Nanobody variants against a STAS domain-containing protein

The target is a STAS domain-containing protein from Pseudomonadota.

Target sequence: MSFHTQVWVYPFDGEPLNVAGSRDRIVSFIDEHALSHDVLKHLTEACQSALPTSTLFYLDSWSIIALFTKLAQCLPNASFAVKGAGEEPRDIWSREYENGAVTFEAGPFQD

Starting nanobody, numbered sequentially along the chain, as is the target: EVQLVESGGGLVQPGGSLTLSCAASGFTSSLDNMAWYRQAPGKKRELVAYIYPSGRAKYMDSVKGRFTISRDNAKNSVYLQMNSLRAEDTAVYYCAKEVFDYSGGTFSLVIYWGQGTLVTVSS

Computed backbone of the complex, before any changes:
């Protein structure tokens, strides 16, 4: 299990994702899943640019996937991809979201 | 060993069409974004079209409506259909693959390039 995951966010429309507009729902999700309060900061950093840059989360891949799936539900008009890479070679994954739902998924990979 | 091999370039008259192909081998995942870039003599390499694993695509403005990028994940291939070709489309076209590379206990995002295929649009 990885505790550090690099995350890249790819907005399809060339505009940053509006995490601030979903703050209350995201904070509720963070509290409900007993995640670190720093998660909102990292999510905001990952989403603030229209160009993908790496943001380091101190979370496992599945928790990050759940977080972005929740974000997509909060932003039904956003279309975007998220890629993640953890601490092991097979801990790589991709998700794409449209209309509040996942439309593509691959990984994390296992034996 | 990873490899990208482009094909389908050639000489074509204005208004004509070409299909470029890129075969990817040695890569372990269909996660990777792929793209076509082009470079005309004396100019910077520029993005032409970009495609996500799902097949979702983006295009530079000057080729929208004329070019179509597609991929076949089962064949590990990406294609560029170029229609209504113009003289300014003359360039070497490069296939690119954006890959997570694991080295030294961490991942980095690395772009792999093909060798390029020449497209010349001339009377």

Every structure and every effect on binding described here comes from computation, not from an experiment.

Trial 1. How is the L31I variant predicted to bind compared with the starting design?

Result: More tightly, so L31I is carried forward. In CDR1, the binder's Leu31 lies against target Ile92, Trp93, Ser94, Ala106 and Phe109, with a backbone hydrogen bond to target Lys83. Isoleucine keeps all of this except the Ala106 contact, and binder Tyr102 gains a contact with target Glu87. The β-branched shape may suit this largely hydrophobic patch better.

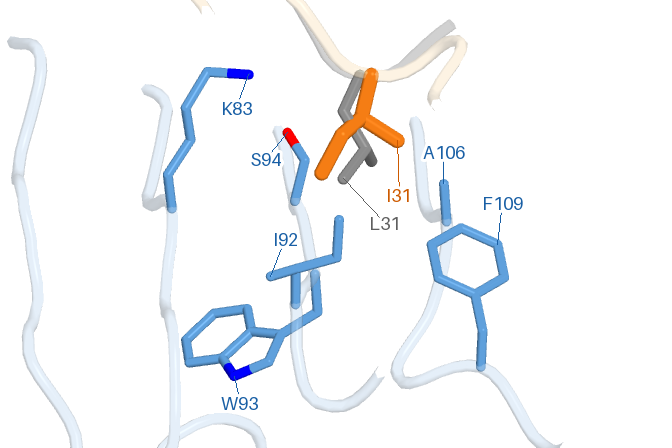
L31I beside target Lys83, Ile92, Trp93, Ser94, Ala106 and Phe109, with the old side chain gray, the new one orange and target residues blue. These views use one predicted model apiece and draw its polar contacts as dashes; only those that persist from model to model count as bonds in the text.

Trial 2. Would dropping E98W from the panel mean missing a better binder?

Result: No, predicted binding declines sharply. The binder's Glu98, in CDR3, hydrogen-bonds to target Tyr10. With tryptophan there, the nanobody cannot be placed reliably on the target. A bulky ring probably fits poorly in the space of the smaller, charged side chain.

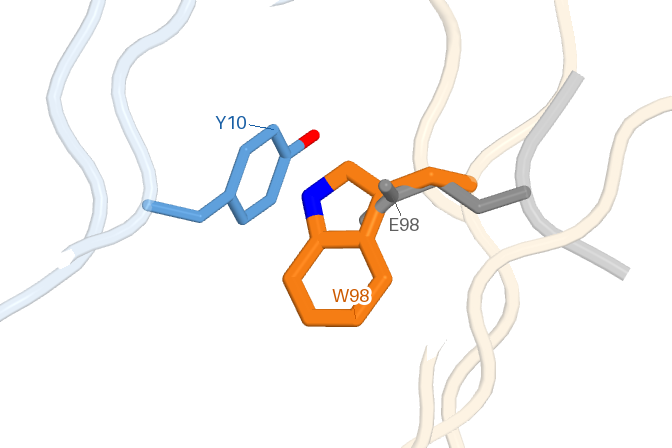
E98W with target Tyr10.

Trial 3. True or false: Y102F strengthens binding?

Result: False; predicted binding is essentially unchanged, and the running best keeps tyrosine. In CDR3, binder Tyr102 rests against target Glu87 and Pro89 and hydrogen-bonds to the Glu87 backbone. Phenylalanine lacks the hydroxyl and loses that bond but keeps both contacts, which suggests that the ring does most of the work.

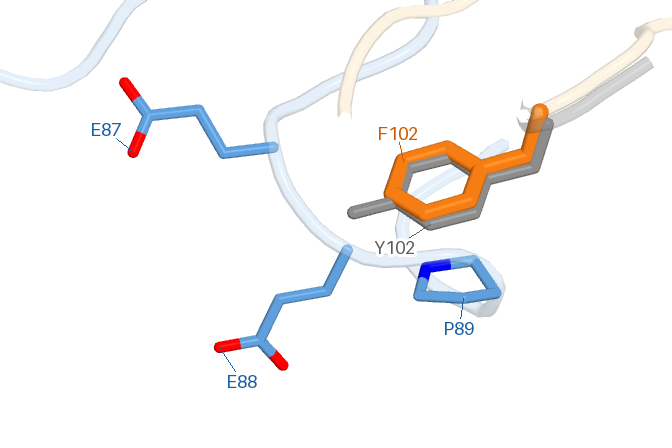
Y102F with target Glu87, Glu88 and Pro89.

Trial 4. How does the F100W variant compare with the running best?

Result: It is predicted to bind more weakly. Binder Phe100, in CDR3, nestles among target Trp8, Lys83, Ala85 and Ile92. Tryptophan keeps only Trp8 and reaches target Gln6 and Ser54 instead. Other contacts rearrange too: binder Asn33 switches its hydrogen bond from target Lys83 to Tyr10, and binder Asp32 gains a salt bridge with Lys83. The larger ring seems not to fit where phenylalanine sits.

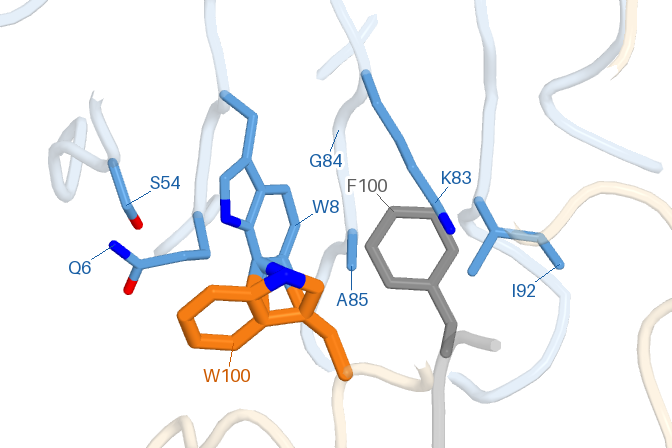
F100W with target Gln6, Trp8, Ser54, Lys83, Ala85 and Ile92.

Trial 5. If I leave out F107T, do I miss a better binder?

Result: Yes, it is predicted to bind better, and it joins L31I in the running best. Binder Phe107, in CDR3, covers target Ala85, Gly86, Glu88, Pro89 and Ile92 and makes a backbone hydrogen bond to target Gln6. Threonine only grazes target Gln6, Trp8, Ala85 and Gly86. The hydrogen bonds from binder Tyr102 to target Glu87 and from binder Thr106 to target Gln6 also disappear. These losses do not explain the improvement.

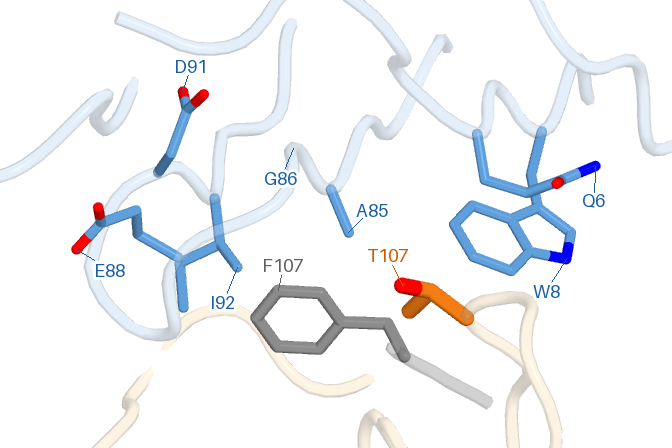
F107T with target Gln6, Trp8, Ala85, Gly86, Glu88 and Ile92.

Trial 6. True or false: R56V tightens binding?

Result: False; modelled binding gets far weaker. Binder Arg56, in CDR2, lies against target Phe12 and forms a salt bridge with the target's Glu98. The valine variant has no dependable binding position. Short and uncharged, valine cannot make the salt bridge, which probably accounts for part of the loss.

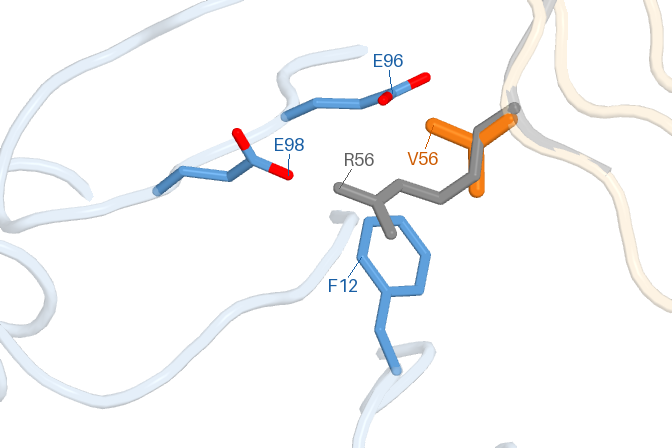
R56V laid onto the earlier design's pose, with target Phe12, Glu96 and Glu98.

Trial 7. How does T107S bind relative to the running best?

Result: More weakly, by prediction, so threonine stays. Binder Thr107 brushes target Gln6, Trp8, Ala85 and Gly86, while serine, smaller by a methyl group, no longer reaches Trp8. That methyl may add a little packing or steady the loop, though such faint contacts are thin evidence.

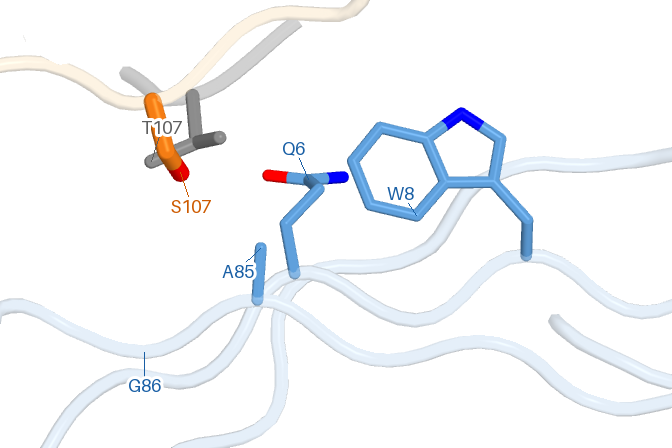
T107S with target Gln6, Trp8, Ala85 and Gly86.

Trial 8. Would skipping S54F mean passing over a better binder?

Result: No, computed binding falls steeply. The binder's Ser54, in CDR2, hydrogen-bonds to target Glu96 and touches target Phe104. Phenylalanine finds no lasting contact, and the nanobody docks differently. The ring cannot replace the hydroxyl's bond and is probably too large for the site.

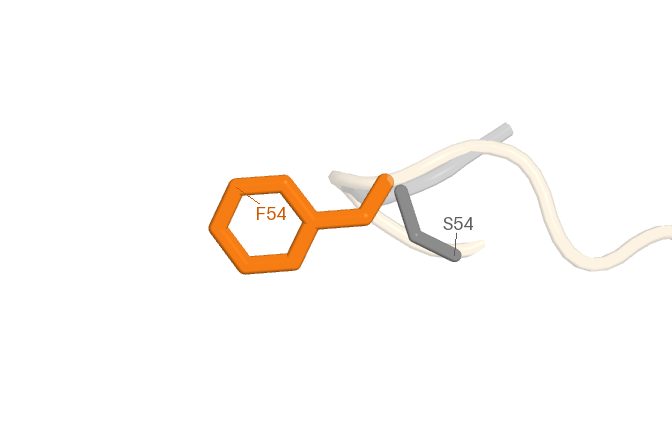
S54F, with the old binder laid onto the new pose.

Trial 9. True or false: R56S improves binding?

Result: False; binding is predicted to be much weaker. With serine replacing binder Arg56, no trustworthy arrangement of the complex emerges. Polarity alone appears to be no substitute for a long, positive side chain that reaches both Phe12 and Glu98 on the target.

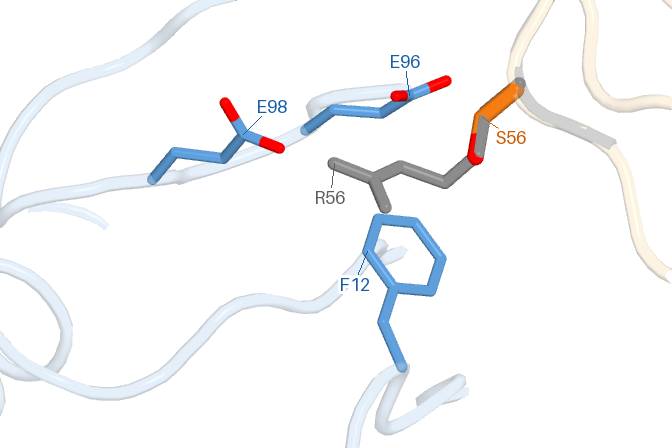
R56S laid onto the earlier design's pose, with target Phe12, Glu96 and Glu98.

Trial 10. How does the S54K variant fare against the running best?

Result: It is expected to bind far more weakly. Lysine could in principle pair with target Glu96, the partner of binder Ser54, but it holds no consistent contact. The nanobody shifts: its Ile31 loses target Lys83, Ile92 and Trp93, while its framework residues Tyr37 and Arg45 meet target Leu51. A complementary charge seems of little use when the side chain is too long.

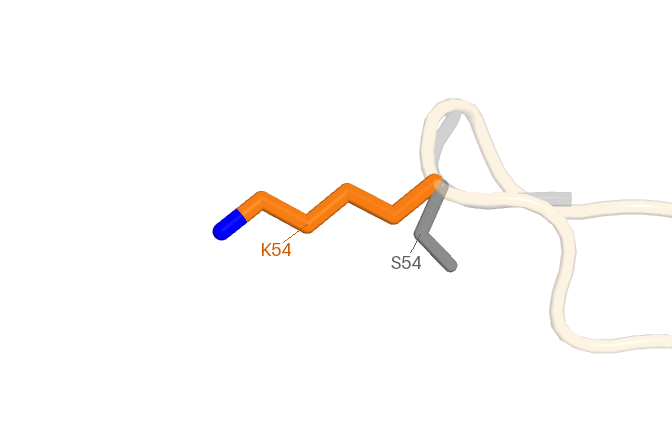
S54K, with the old binder laid onto the new pose.

Trial 11. Would a panel without Y52L lack a better binder?

Result: No, predicted binding drops a long way. Binder Tyr52, in CDR2, sits against target Tyr10, Phe12 and Ala81. Leucine keeps the last two but exchanges Tyr10 for target Glu96. New contacts elsewhere, including binder Tyr50 and Lys58 with target Phe12, do not compensate. The target's two aromatic rings probably favor a broad, flat partner.

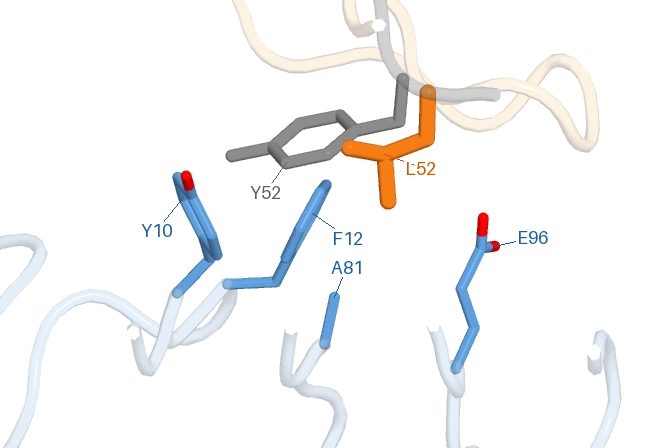
Y52L with target Tyr10, Phe12, Ala81 and Glu96.

Trial 12. True or false: R56H strengthens binding?

Result: False; modelled binding gets weaker. Histidine preserves the contact that binder Arg56 makes with target Phe12 but loses the salt bridge to target Glu98. The setback is smaller than with valine or serine, suggesting that packing and charge each contribute.

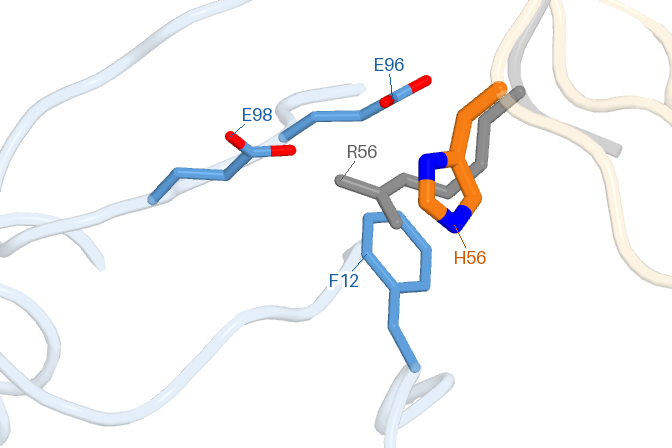
R56H with target Phe12, Glu96 and Glu98.

Trial 13. How well does S54M bind compared with the running best?

Result: Far more weakly, according to the prediction. Methionine removes the hydroxyl that binder Ser54 offers target Glu96, and the nanobody's placement becomes uncertain. Even a flexible, neutral side chain does poorly here, perhaps through both crowding and the missing hydrogen bond.

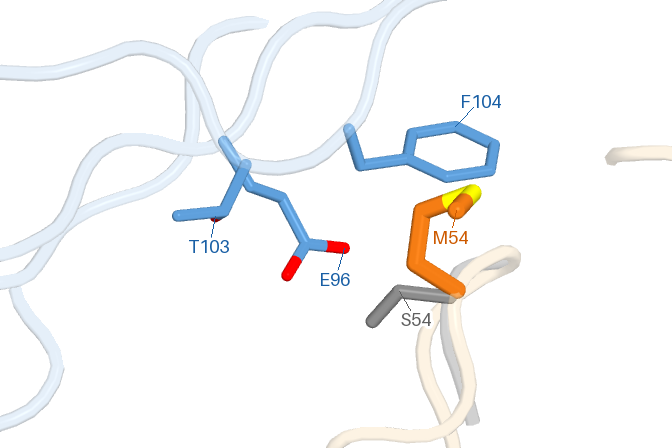
S54M laid onto the earlier design's pose, with target Glu96, Thr103 and Phe104.

Trial 14. If I set R56L aside, am I losing a better binder?

Result: No, it is predicted to bind much less well. Leucine might seem able to take over the contact between binder Arg56 and target Phe12, but the variant yields no reliable complex. A hydrophobic chain with no charge for target Glu98 is apparently not enough.

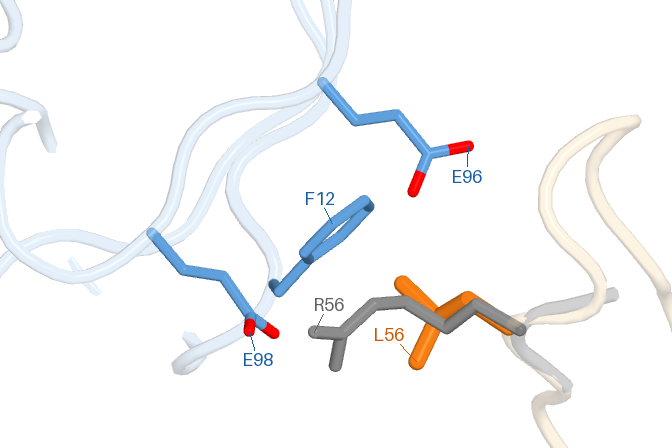
R56L laid onto the earlier design's pose, with target Phe12, Glu96 and Glu98.

Trial 15. True or false: Y102F, made on the design carrying L31I and F107T, strengthens binding?

Result: True, predicted binding improves, and Y102F enters the running best. Binder Tyr102 now touches only target Pro89, whereas phenylalanine reaches target Ala85 as well. The same change is neutral in trial 3, and the two backgrounds differ only by F107T. With the hydrogen bond to target Glu87 already gone, removing the hydroxyl plausibly costs little and lets the ring settle onto nonpolar surface.

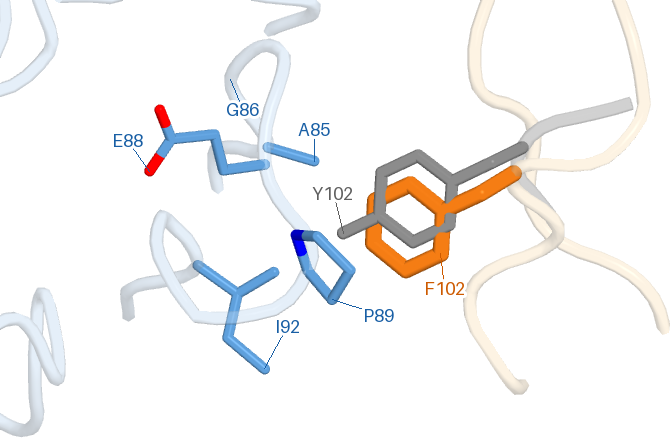
Y102F with target Ala85, Gly86, Glu88, Pro89 and Ile92.

Trial 16. How does the F102I variant measure up to the running best?

Result: Its computed binding is far weaker. Binder Phe102 contacts target Ala85 and Pro89; isoleucine keeps Pro89 but trades Ala85 for the charged Glu88. Binder Thr107 draws closer to target Gln6 and Trp8, while binder Ile31 loses target Ser94. This target loop seems to prefer an aromatic face, a common partner for proline, to a branched chain.

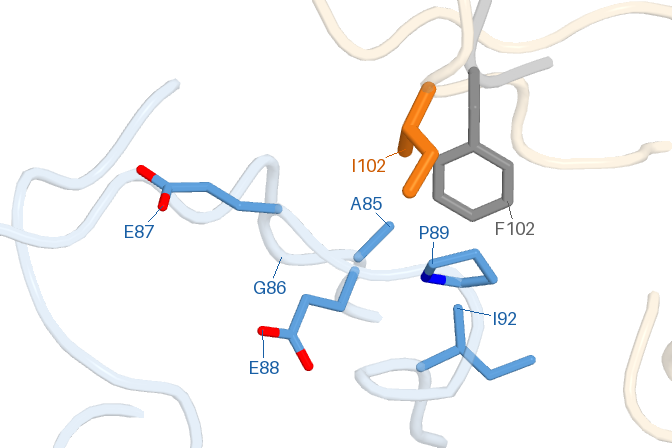
F102I with target Ala85, Gly86, Glu87, Glu88, Pro89 and Ile92.

Trial 17. Would omitting Y50L mean overlooking a better binder?

Result: No, predicted binding declines. Binder Tyr50, in CDR2, only skims target Tyr10, and leucine has no persistent target contact. The binder's Glu98 gains a hydrogen bond to target Tyr10 and a salt bridge with target Lys83, so the contacts do not readily explain the decline.

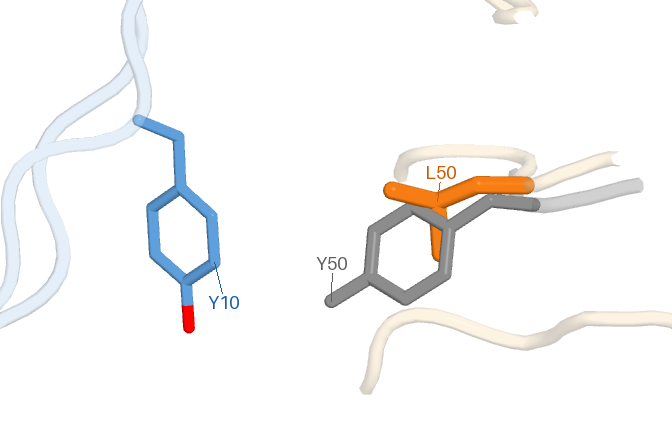
Y50L with target Tyr10.

Which design is best overall? It is the one carrying L31I, F107T and Y102F. It is predicted to bind far better than the starting design, and its interface is modelled with confidence.

Final sequence: EVQLVESGGGLVQPGGSLTLSCAASGFTSSIDNMAWYRQAPGKKRELVAYIYPSGRAKYMDSVKGRFTISRDNAKNSVYLQMNSLRAEDTAVYYCAKEVFDFSGGTTSLVIYWGQGTLVTVSS

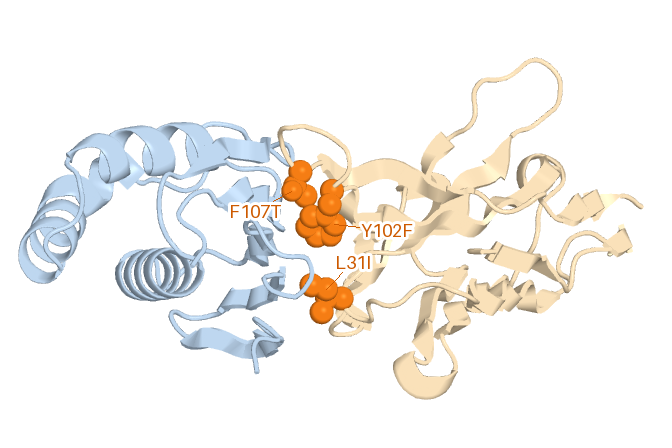
The whole final complex, with the target pale blue, the binder pale orange and the side chains that differ from the start as orange spheres.

What does this target want from a binder? The predictions favor well-fitted hydrophobic side chains on the target's strands. Binder Ile31 lies against target Ile92, Trp93 and the nearby loop residue Phe109. Binder Tyr52 covers target Tyr10, Ala81 and the adjoining Phe12, and binder Phe100 sits among target Trp8, Lys83, Ala85 and Ile92. They also favor two polar anchors in CDR2: a small serine at 54 that hydrogen-bonds to target Glu96, and an arginine at 56 that spans target Phe12 and Glu98. Binder Asn33, Pro53 and Leu109 contact target Lys83, Phe104 and Trp8 respectively, but no trial varies them.

In CDR3, the predictions prefer threonine to phenylalanine or serine at binder position 107 and, with that threonine present, phenylalanine at 102 against target Ala85 and Pro89. On the binder, they disfavor tryptophan at 98 or 100, long or bulky side chains at 54, shorter replacements for Arg56, and branched aliphatic residues in place of the rings at 50, 52 and 102.